# Fitting a helical minibinder to a Xenopus DUF5580 protein

The binder covers a mostly helical surface of the DUF5580 domain-containing protein from Xenopus laevis. Leucine, isoleucine, tyrosine and cysteine side chains give this patch a hydrophobic character, with lysines, glutamates and other polar residues set among them.

Target sequence: MCQPQRNIRPASEPVLHHSKQSSSIDQETWIDRFKKLENALQLCQIENSGMVEKEKAKCLIHNYNLIYNLSISPVKITEALQKFSSGQNAQLDPILLYLKEL

The binder has 78 residues and lays two helices against this surface.

Starting sequence: SKEEEKEEIKYNLKNLKEGFDFLIEILKKKAKDKDKNAKEQLEELIKAFPKAYKKLKKRLKEISEEEEEEEEEEEEED

Backbone model:
Amino acid sequence: MCQPQRNIRPASEPVLHHSKQSSSIDQETWIDRFKKLENALQLCQIENSGMVEKEKAKCLIHNYNLIYNLSISPVKITEALQKFSSGQNAQLDPILLYLKEL
Amino acid sequence: SKEEEKEEIKYNLKNLKEGFDFLIEILKKKAKDKDKNAKEQLEELIKAFPKAYKKLKKRLKEISEEEEEEEEEEEEED
């Protein structure tokens, strides 16, 4: 069995709201952090198409999810790539819109 | 489950490194083409990546140390 905690009531609720959507003055909002992902995928698109290679998109989305703590479910990332891919390429804008909707 | 967490961490470390290398390469090319957004993203990513990577490596090390301690106790019973 786990060690019993000391039953300090610090933060059950605040832990759920650790970043506090609009709270920290020194921390970026979720939307600001998600915009970093949007910009990165735009930079990586195949120039003439609005498409990005599926493997690159997958790696970049997971990377930014972890680096900027976007808290996007890995299942949702997989769904976005499945829904909006054609062959080896993925449609940038629909994927981003899907991931942005929680 | 420690084994699932360990595997997930290894996968995430691989994704972080590979994605970081790809993005750095692309951002450097865009920065040379006077893309100010690419330069700013490059600088931000270089600062943010080590924090995420170090956190995962630390957790992986903690899990591995717990496994080693358990194995040593079993071997020395008799």

All structures here are computed, and each mutation's effect is inferred from a prediction of the interface rather than measured. Every mutation is in the binder, and each mutant is compared with the parent sequence, meaning the best design up to that point.

## Mutant 1

With isoleucine in place of Asn12 and alanine in place of Leu23, the design ranks better. Asn12 lies against target Leu66, whereas isoleucine only grazes target His62 and Pro74. Leu23 reaches target Ala40, Leu60 and Tyr64, and alanine keeps just the tyrosine. Nearby, binder Asn15 trades a backbone hydrogen bond with target Asn63 for contact with target His62, and binder Glu18 meets target Cys59.

A smaller residue at 23 may let the first helix settle more comfortably, but neither mutation can be credited alone. Both pass into the parent sequence.

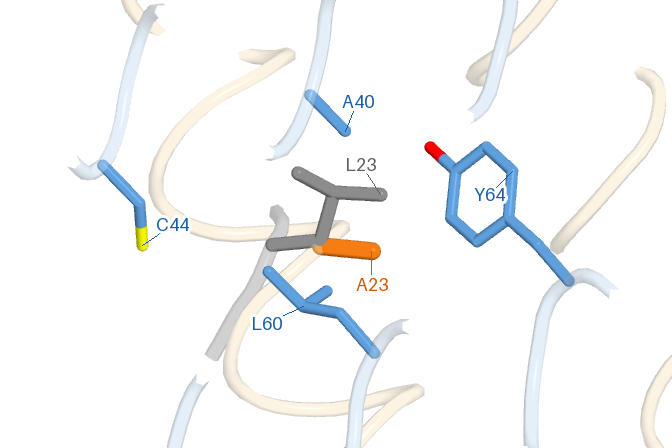
Alanine (orange, new) in place of Leu23 (gray, old), with target Ala40, Cys44, Leu60 and Tyr64 in blue. Only one of the repeated predictions is pictured each time, with dashes for its possible hydrogen bonds; the text follows the consensus of the predictions, so the two can differ.

## Mutant 2

Predicted affinity decreases with leucine in place of Glu18 and tryptophan in place of Phe22. Leucine keeps the contact with target Cys59 and removes a negative charge close to target Glu55, which would ordinarily help. Tryptophan still touches target Lys56 and Leu60 but lacks phenylalanine's contact with Cys59, and binder Leu45 loses target Tyr64. The larger ring may fit poorly, although the two effects cannot be separated. Neither mutation is kept.

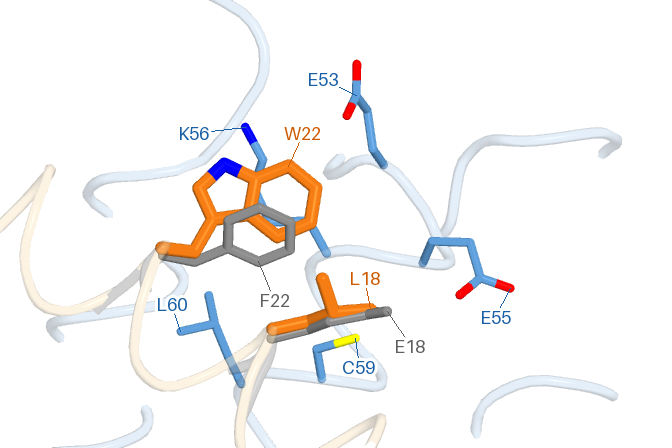
Tryptophan in place of Phe22 and leucine in place of Glu18, near target Glu55, Lys56, Cys59 and Leu60.

## Mutant 3

Valine in place of Ile26 underperforms in silico. From the first helix, isoleucine spans target Ala40, Leu43 and Cys44. Valine is similarly branched but one carbon smaller, and it no longer reaches Ala40. That probably leaves this hydrophobic patch less well filled, and Ile26 stays.

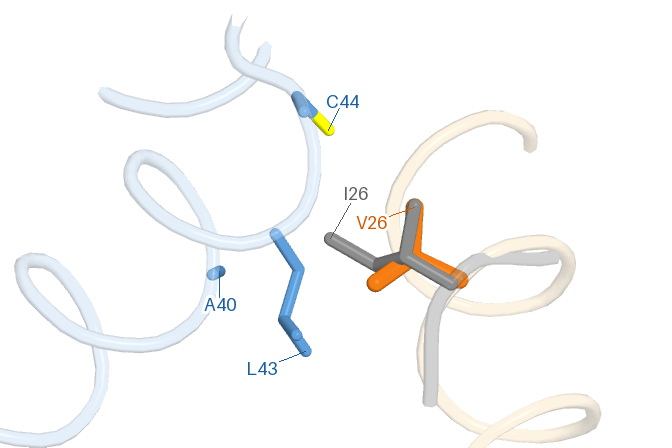
Valine in place of Ile26, beside target Ala40, Leu43 and Cys44.

## Mutant 4

Phenylalanine in place of Glu44 is predicted to be deleterious. This second-helix glutamate forms a salt bridge with target Lys36 and a hydrogen bond with target Tyr68. Phenylalanine rests against target Ile67 and Tyr68 but can make neither bond, and binder Leu45 loses target Tyr64 and Tyr68. The polar interactions seem to outweigh any repulsion from nearby target Glu28, and the glutamate is retained.

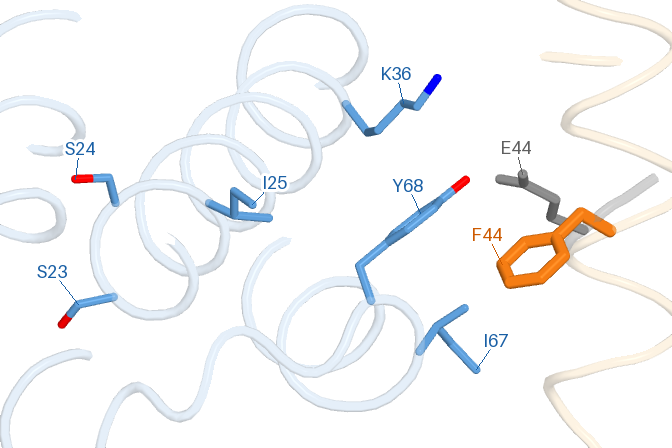
Phenylalanine in place of Glu44, with target Ile25, Lys36, Ile67 and Tyr68.

## Mutant 5

Aspartate in place of Leu16, together with methionine in place of Leu56, ranks far worse. In the parent sequence, Leu16 nestles against target Asn63 and Leu66 and makes a backbone hydrogen bond with Asn63, while Leu56, on the second helix, just brushes Leu66. The mutant cannot be placed reliably on the target. Burying a charge at 16 is the likelier cause, though the pair does not establish that. Both mutations are dropped.

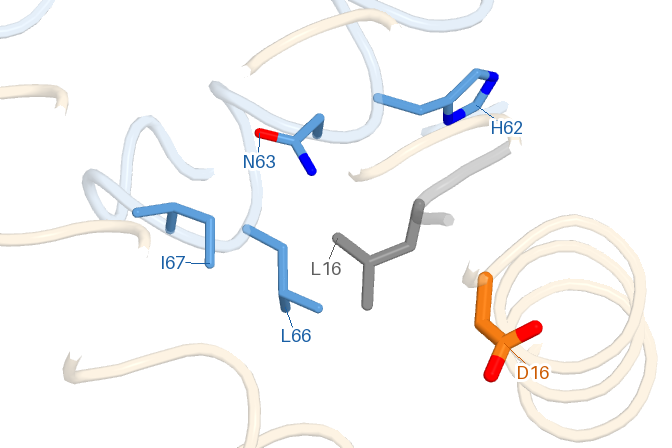
Aspartate in place of Leu16, laid onto the parent's pose near target His62, Asn63, Leu66 and Ile67.

## Mutant 6

Computed binding goes down with threonine in place of Tyr11. The tyrosine, on the first helix, leans on target His62, whereas the shorter threonine finds no lasting partner. Binder Asn15 also loses His62, binder Glu18 loses target Cys59, and binder Glu44 gives up its hydrogen bond to target Tyr68. A new contact between binder Ala52 and target Ile67 apparently does not compensate. The ring may help steady the wider interface, and it stays.

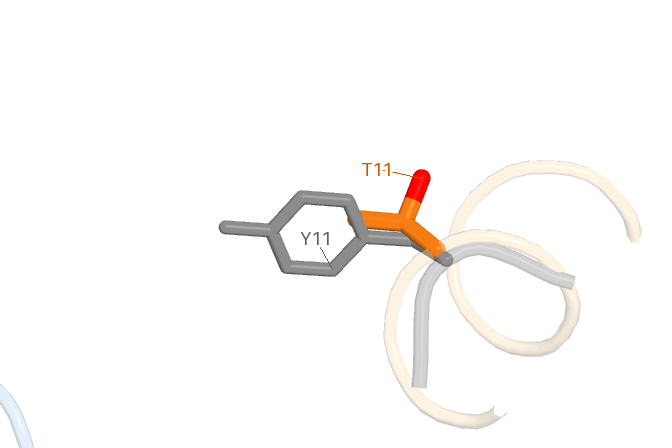
Threonine in place of Tyr11, with the parent laid onto the new pose and no target residue close enough to draw.

## Mutant 7

Leucine in place of Lys30 sharply decreases predicted affinity. The lysine, on the first helix, lies against target Leu43, so a hydrophobic replacement looks reasonable, yet the prediction yields no dependable arrangement of the complex. That contact does not explain the result. Perhaps the site suits lysine's combination of a greasy stem and a charged tip that can remain in water. The parent sequence keeps Lys30.

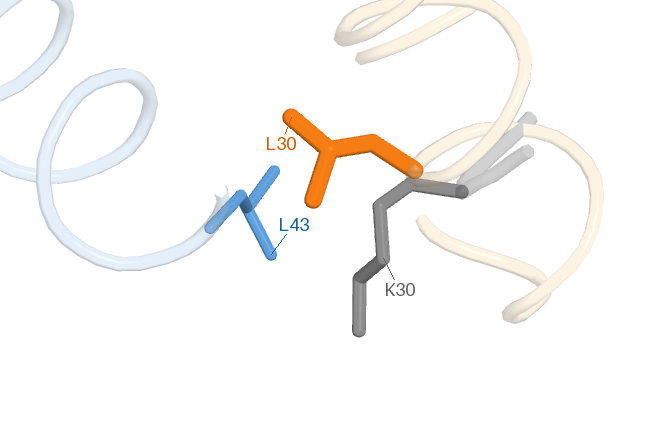
Leucine in place of Lys30, laid onto the parent's pose beside target Leu43.

## Mutant 8

The mutant with lysine in place of Phe20 and tryptophan in place of Glu44 underperforms badly in silico. Phe20, on the first helix, only skims target Asn63, while Glu44 bonds to target Lys36 and Tyr68. The new complex is too uncertain for its contacts to be read. Losing the glutamate's bonds plausibly hurts, as in mutant 4, and lysine might also disturb the binder's own packing. Neither mutation goes forward.

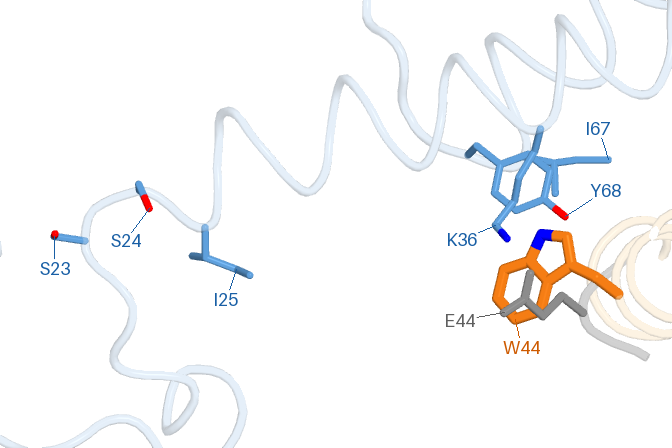
Tryptophan in place of Glu44, with target Ser24, Lys36, Ile67 and Tyr68.

## Mutant 9

Tryptophan in place of Leu56 is predicted to be neutral. Leucine has only a glancing contact with target Leu66, and tryptophan has no consistent contact at all. On the second helix, binder Leu45, Ala48 and Ala52 gain interactions with target Ile67 or Tyr68, while the first helix loses contacts with target Cys59, His62 and Asn63. These changes may roughly cancel. The parent sequence is unchanged.

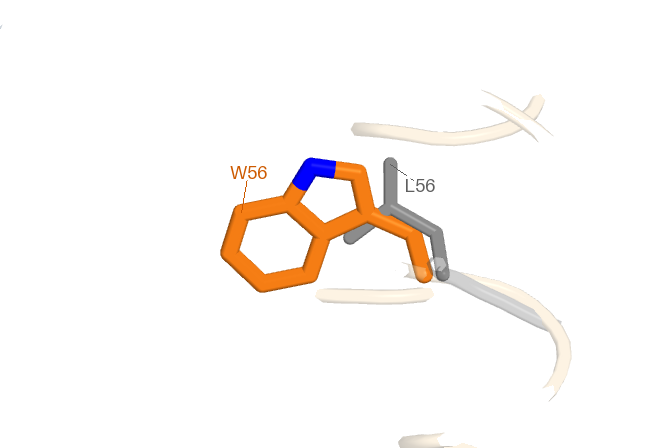
Tryptophan in place of Leu56, with the parent laid onto the new pose and no target residue near enough to show.

## Mutant 10

Isoleucine in place of Phe22 greatly increases predicted affinity. Phenylalanine touches target Lys56, Cys59 and Leu60, and isoleucine keeps Lys56 and Leu60. Further along the same helix, binder Ile12 now meets target Leu66. The contact changes are modest for so large an effect, but a compact, branched side chain may seat the helix better than an aromatic ring. That would also fit the tryptophan in mutant 2. Ile22 joins the parent sequence.

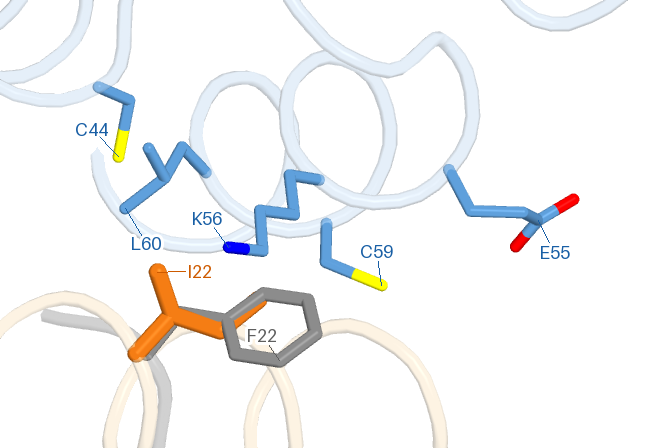
Isoleucine in place of Phe22, with target Lys56, Cys59 and Leu60.

## Mutant 11

With histidine in place of Ile12 and phenylalanine in place of Ala23, the design ranks far worse. Histidine preserves the contact with target Leu66, but residue 23 moves from target Tyr64 to target Leu60, and the binder shifts. Binder Tyr11 and Asn15 leave target His62, and binder Leu16 loses its backbone hydrogen bond to target Asn63, although the second helix gains contacts with target Ile67 and Tyr68. The bulky ring may be displacing the first helix, but histidine could contribute. Both are discarded.

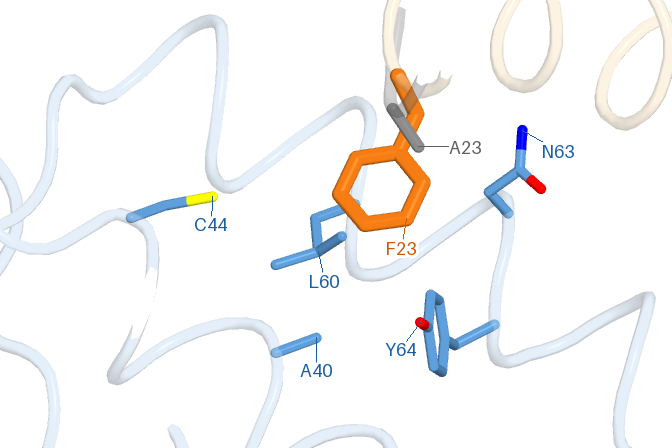
Phenylalanine in place of Ala23, with the parent laid onto the new pose, near target Leu60, Asn63 and Tyr64.

## Mutant 12

Phenylalanine in place of Ala23, now paired with arginine in place of Lys51, is predicted to be strongly deleterious. Ala23 sits against target Tyr64, whereas Lys51, on the second helix, has no stable contact with the target. No trustworthy binding mode emerges for the mutant. Suspicion falls on the phenylalanine, since it is shared with mutant 11 and arginine conserves the charge at 51. The parent sequence stands.

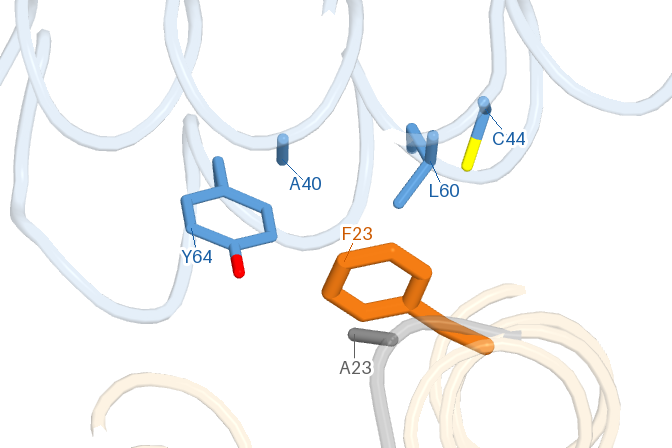
Phenylalanine in place of Ala23, among target Ala40, Cys44, Leu60 and Tyr64.

## Mutant 13

Computed binding falls steeply with lysine in place of Ala38. This second-helix alanine makes no persistent contact with the target, while lysine reaches target Leu43. Binder Glu40 also moves away from the like charge of target Glu28. Neither change looks harmful, so the contacts leave the result unexplained. Ala38 is kept.

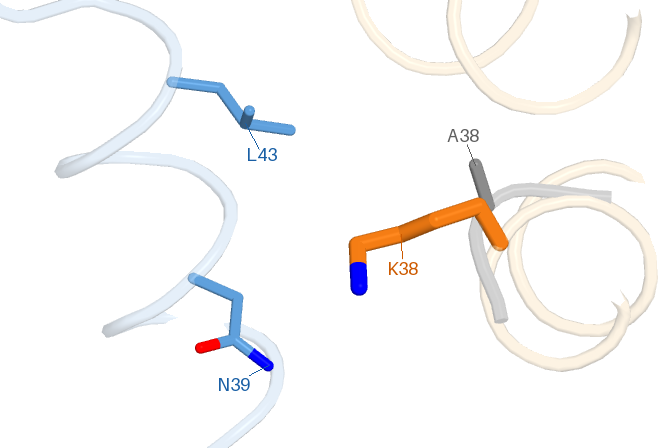
Lysine in place of Ala38, near target Asn39 and Leu43.

## Mutant 14

Leucine in place of Ala48 ranks worse. Both side chains touch target Ile67 from the second helix, so the added bulk finds no new partner. Binder Glu40 and Glu44 are no longer close to target Glu28, which should ease repulsion but could also mean the helix has been nudged. Alanine may already fill the available space, and it remains.

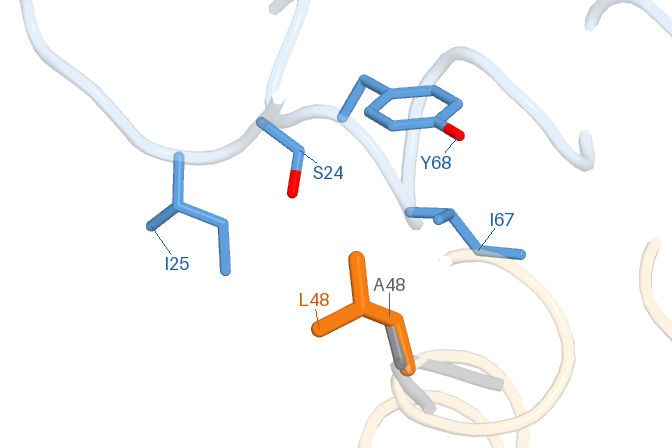
Leucine in place of Ala48, with target Ser24, Ile25, Ile67 and Tyr68.

## Mutant 15

On its own, phenylalanine in place of Ala23 causes a large decrease in predicted affinity. Alanine tucks against target Tyr64, but with phenylalanine the binder has no well-defined position. This mutation alone is therefore enough to produce a loss like those of mutants 11 and 12. Limited room is the natural inference, consistent with the improvement when leucine gives way to alanine in mutant 1. Ala23 stays.

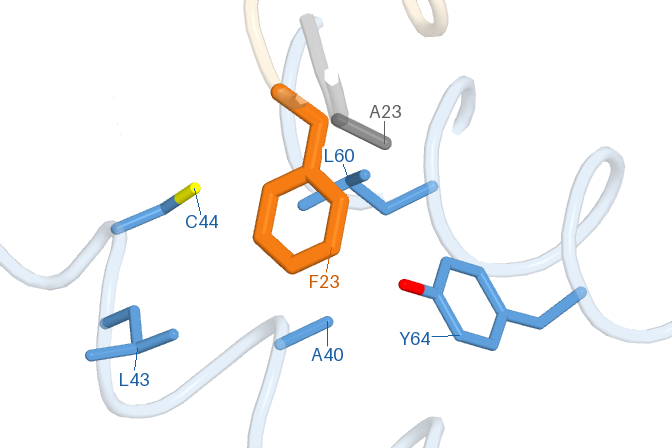
Phenylalanine in place of Ala23, with target Ala40, Leu43, Cys44, Leu60 and Tyr64.

## Mutant 16

Tryptophan in place of Tyr11, combined with glutamine in place of Arg59, underperforms by a wide margin in silico. Tyr11 contacts target His62, while Arg59, on the second helix, has no regular partner on the target. The mutant's placement is too doubtful to interpret. Mutant 6 suggests that position 11 is sensitive, but losing a positive charge near the binder's acidic tail could matter too. Neither mutation is adopted.

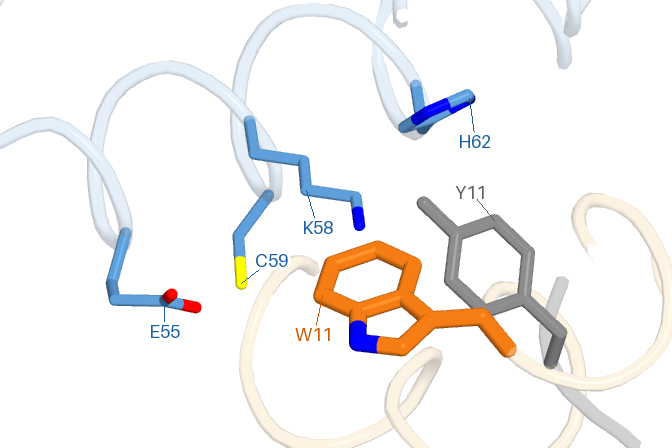
Tryptophan in place of Tyr11, near target Glu55, Lys58, Cys59 and His62.

## The final design and what the target wants

The best design is mutant 10, which carries isoleucine in place of Asn12, isoleucine in place of Phe22 and alanine in place of Leu23. It ranks far better than the starting sequence, and its interface is predicted with confidence.

Final sequence: SKEEEKEEIKYILKNLKEGFDIAIEILKKKAKDKDKNAKEQLEELIKAFPKAYKKLKKRLKEISEEEEEEEEEEEEED

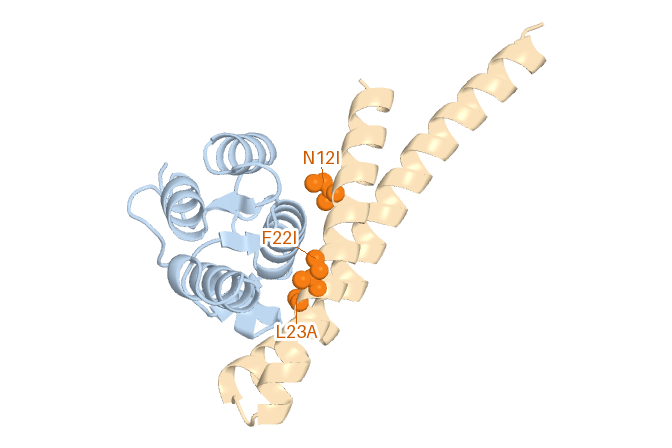
The final complex, with the target in pale blue, the binder in pale orange and the mutated side chains as orange spheres.

The predictions favor a first helix whose hydrophobic side chains are closely matched in size to the surface. Binder Ile22 lies on target Lys56 and Leu60, the small Ala23 on target Tyr64, and Ile26 on target Leu43 and Cys44. Binder Leu16 covers target Asn63, Leu66 and Ile67, with binder Ile12 also on Leu66. At the ends of this stretch, the preferred binder residues are Tyr11, against target His62, and Lys30, against target Leu43.

On the second helix, the predictions favor mixed chemistry. Binder Glu44 forms a salt bridge with target Lys36 and hydrogen bonds with target Ser24 and Tyr68, while binder Gln41 hydrogen bonds to target Tyr64. Binder Leu45 covers target Tyr64, Ile67 and Tyr68, with the small binder Ala48 alongside. The roles of Gln41 and Leu45 rest on modelled contacts alone.

Single mutations argue against phenylalanine at binder positions 22, 23 and 44, threonine at 11, valine at 26, leucine at 30 or 48, and lysine at 38. Aspartate at 16 and tryptophan at 11 are suspect, though each appears only in a pair. Across this surface, predicted affinity appears to depend more on fit and on preserving polar bonds than on added hydrophobic bulk.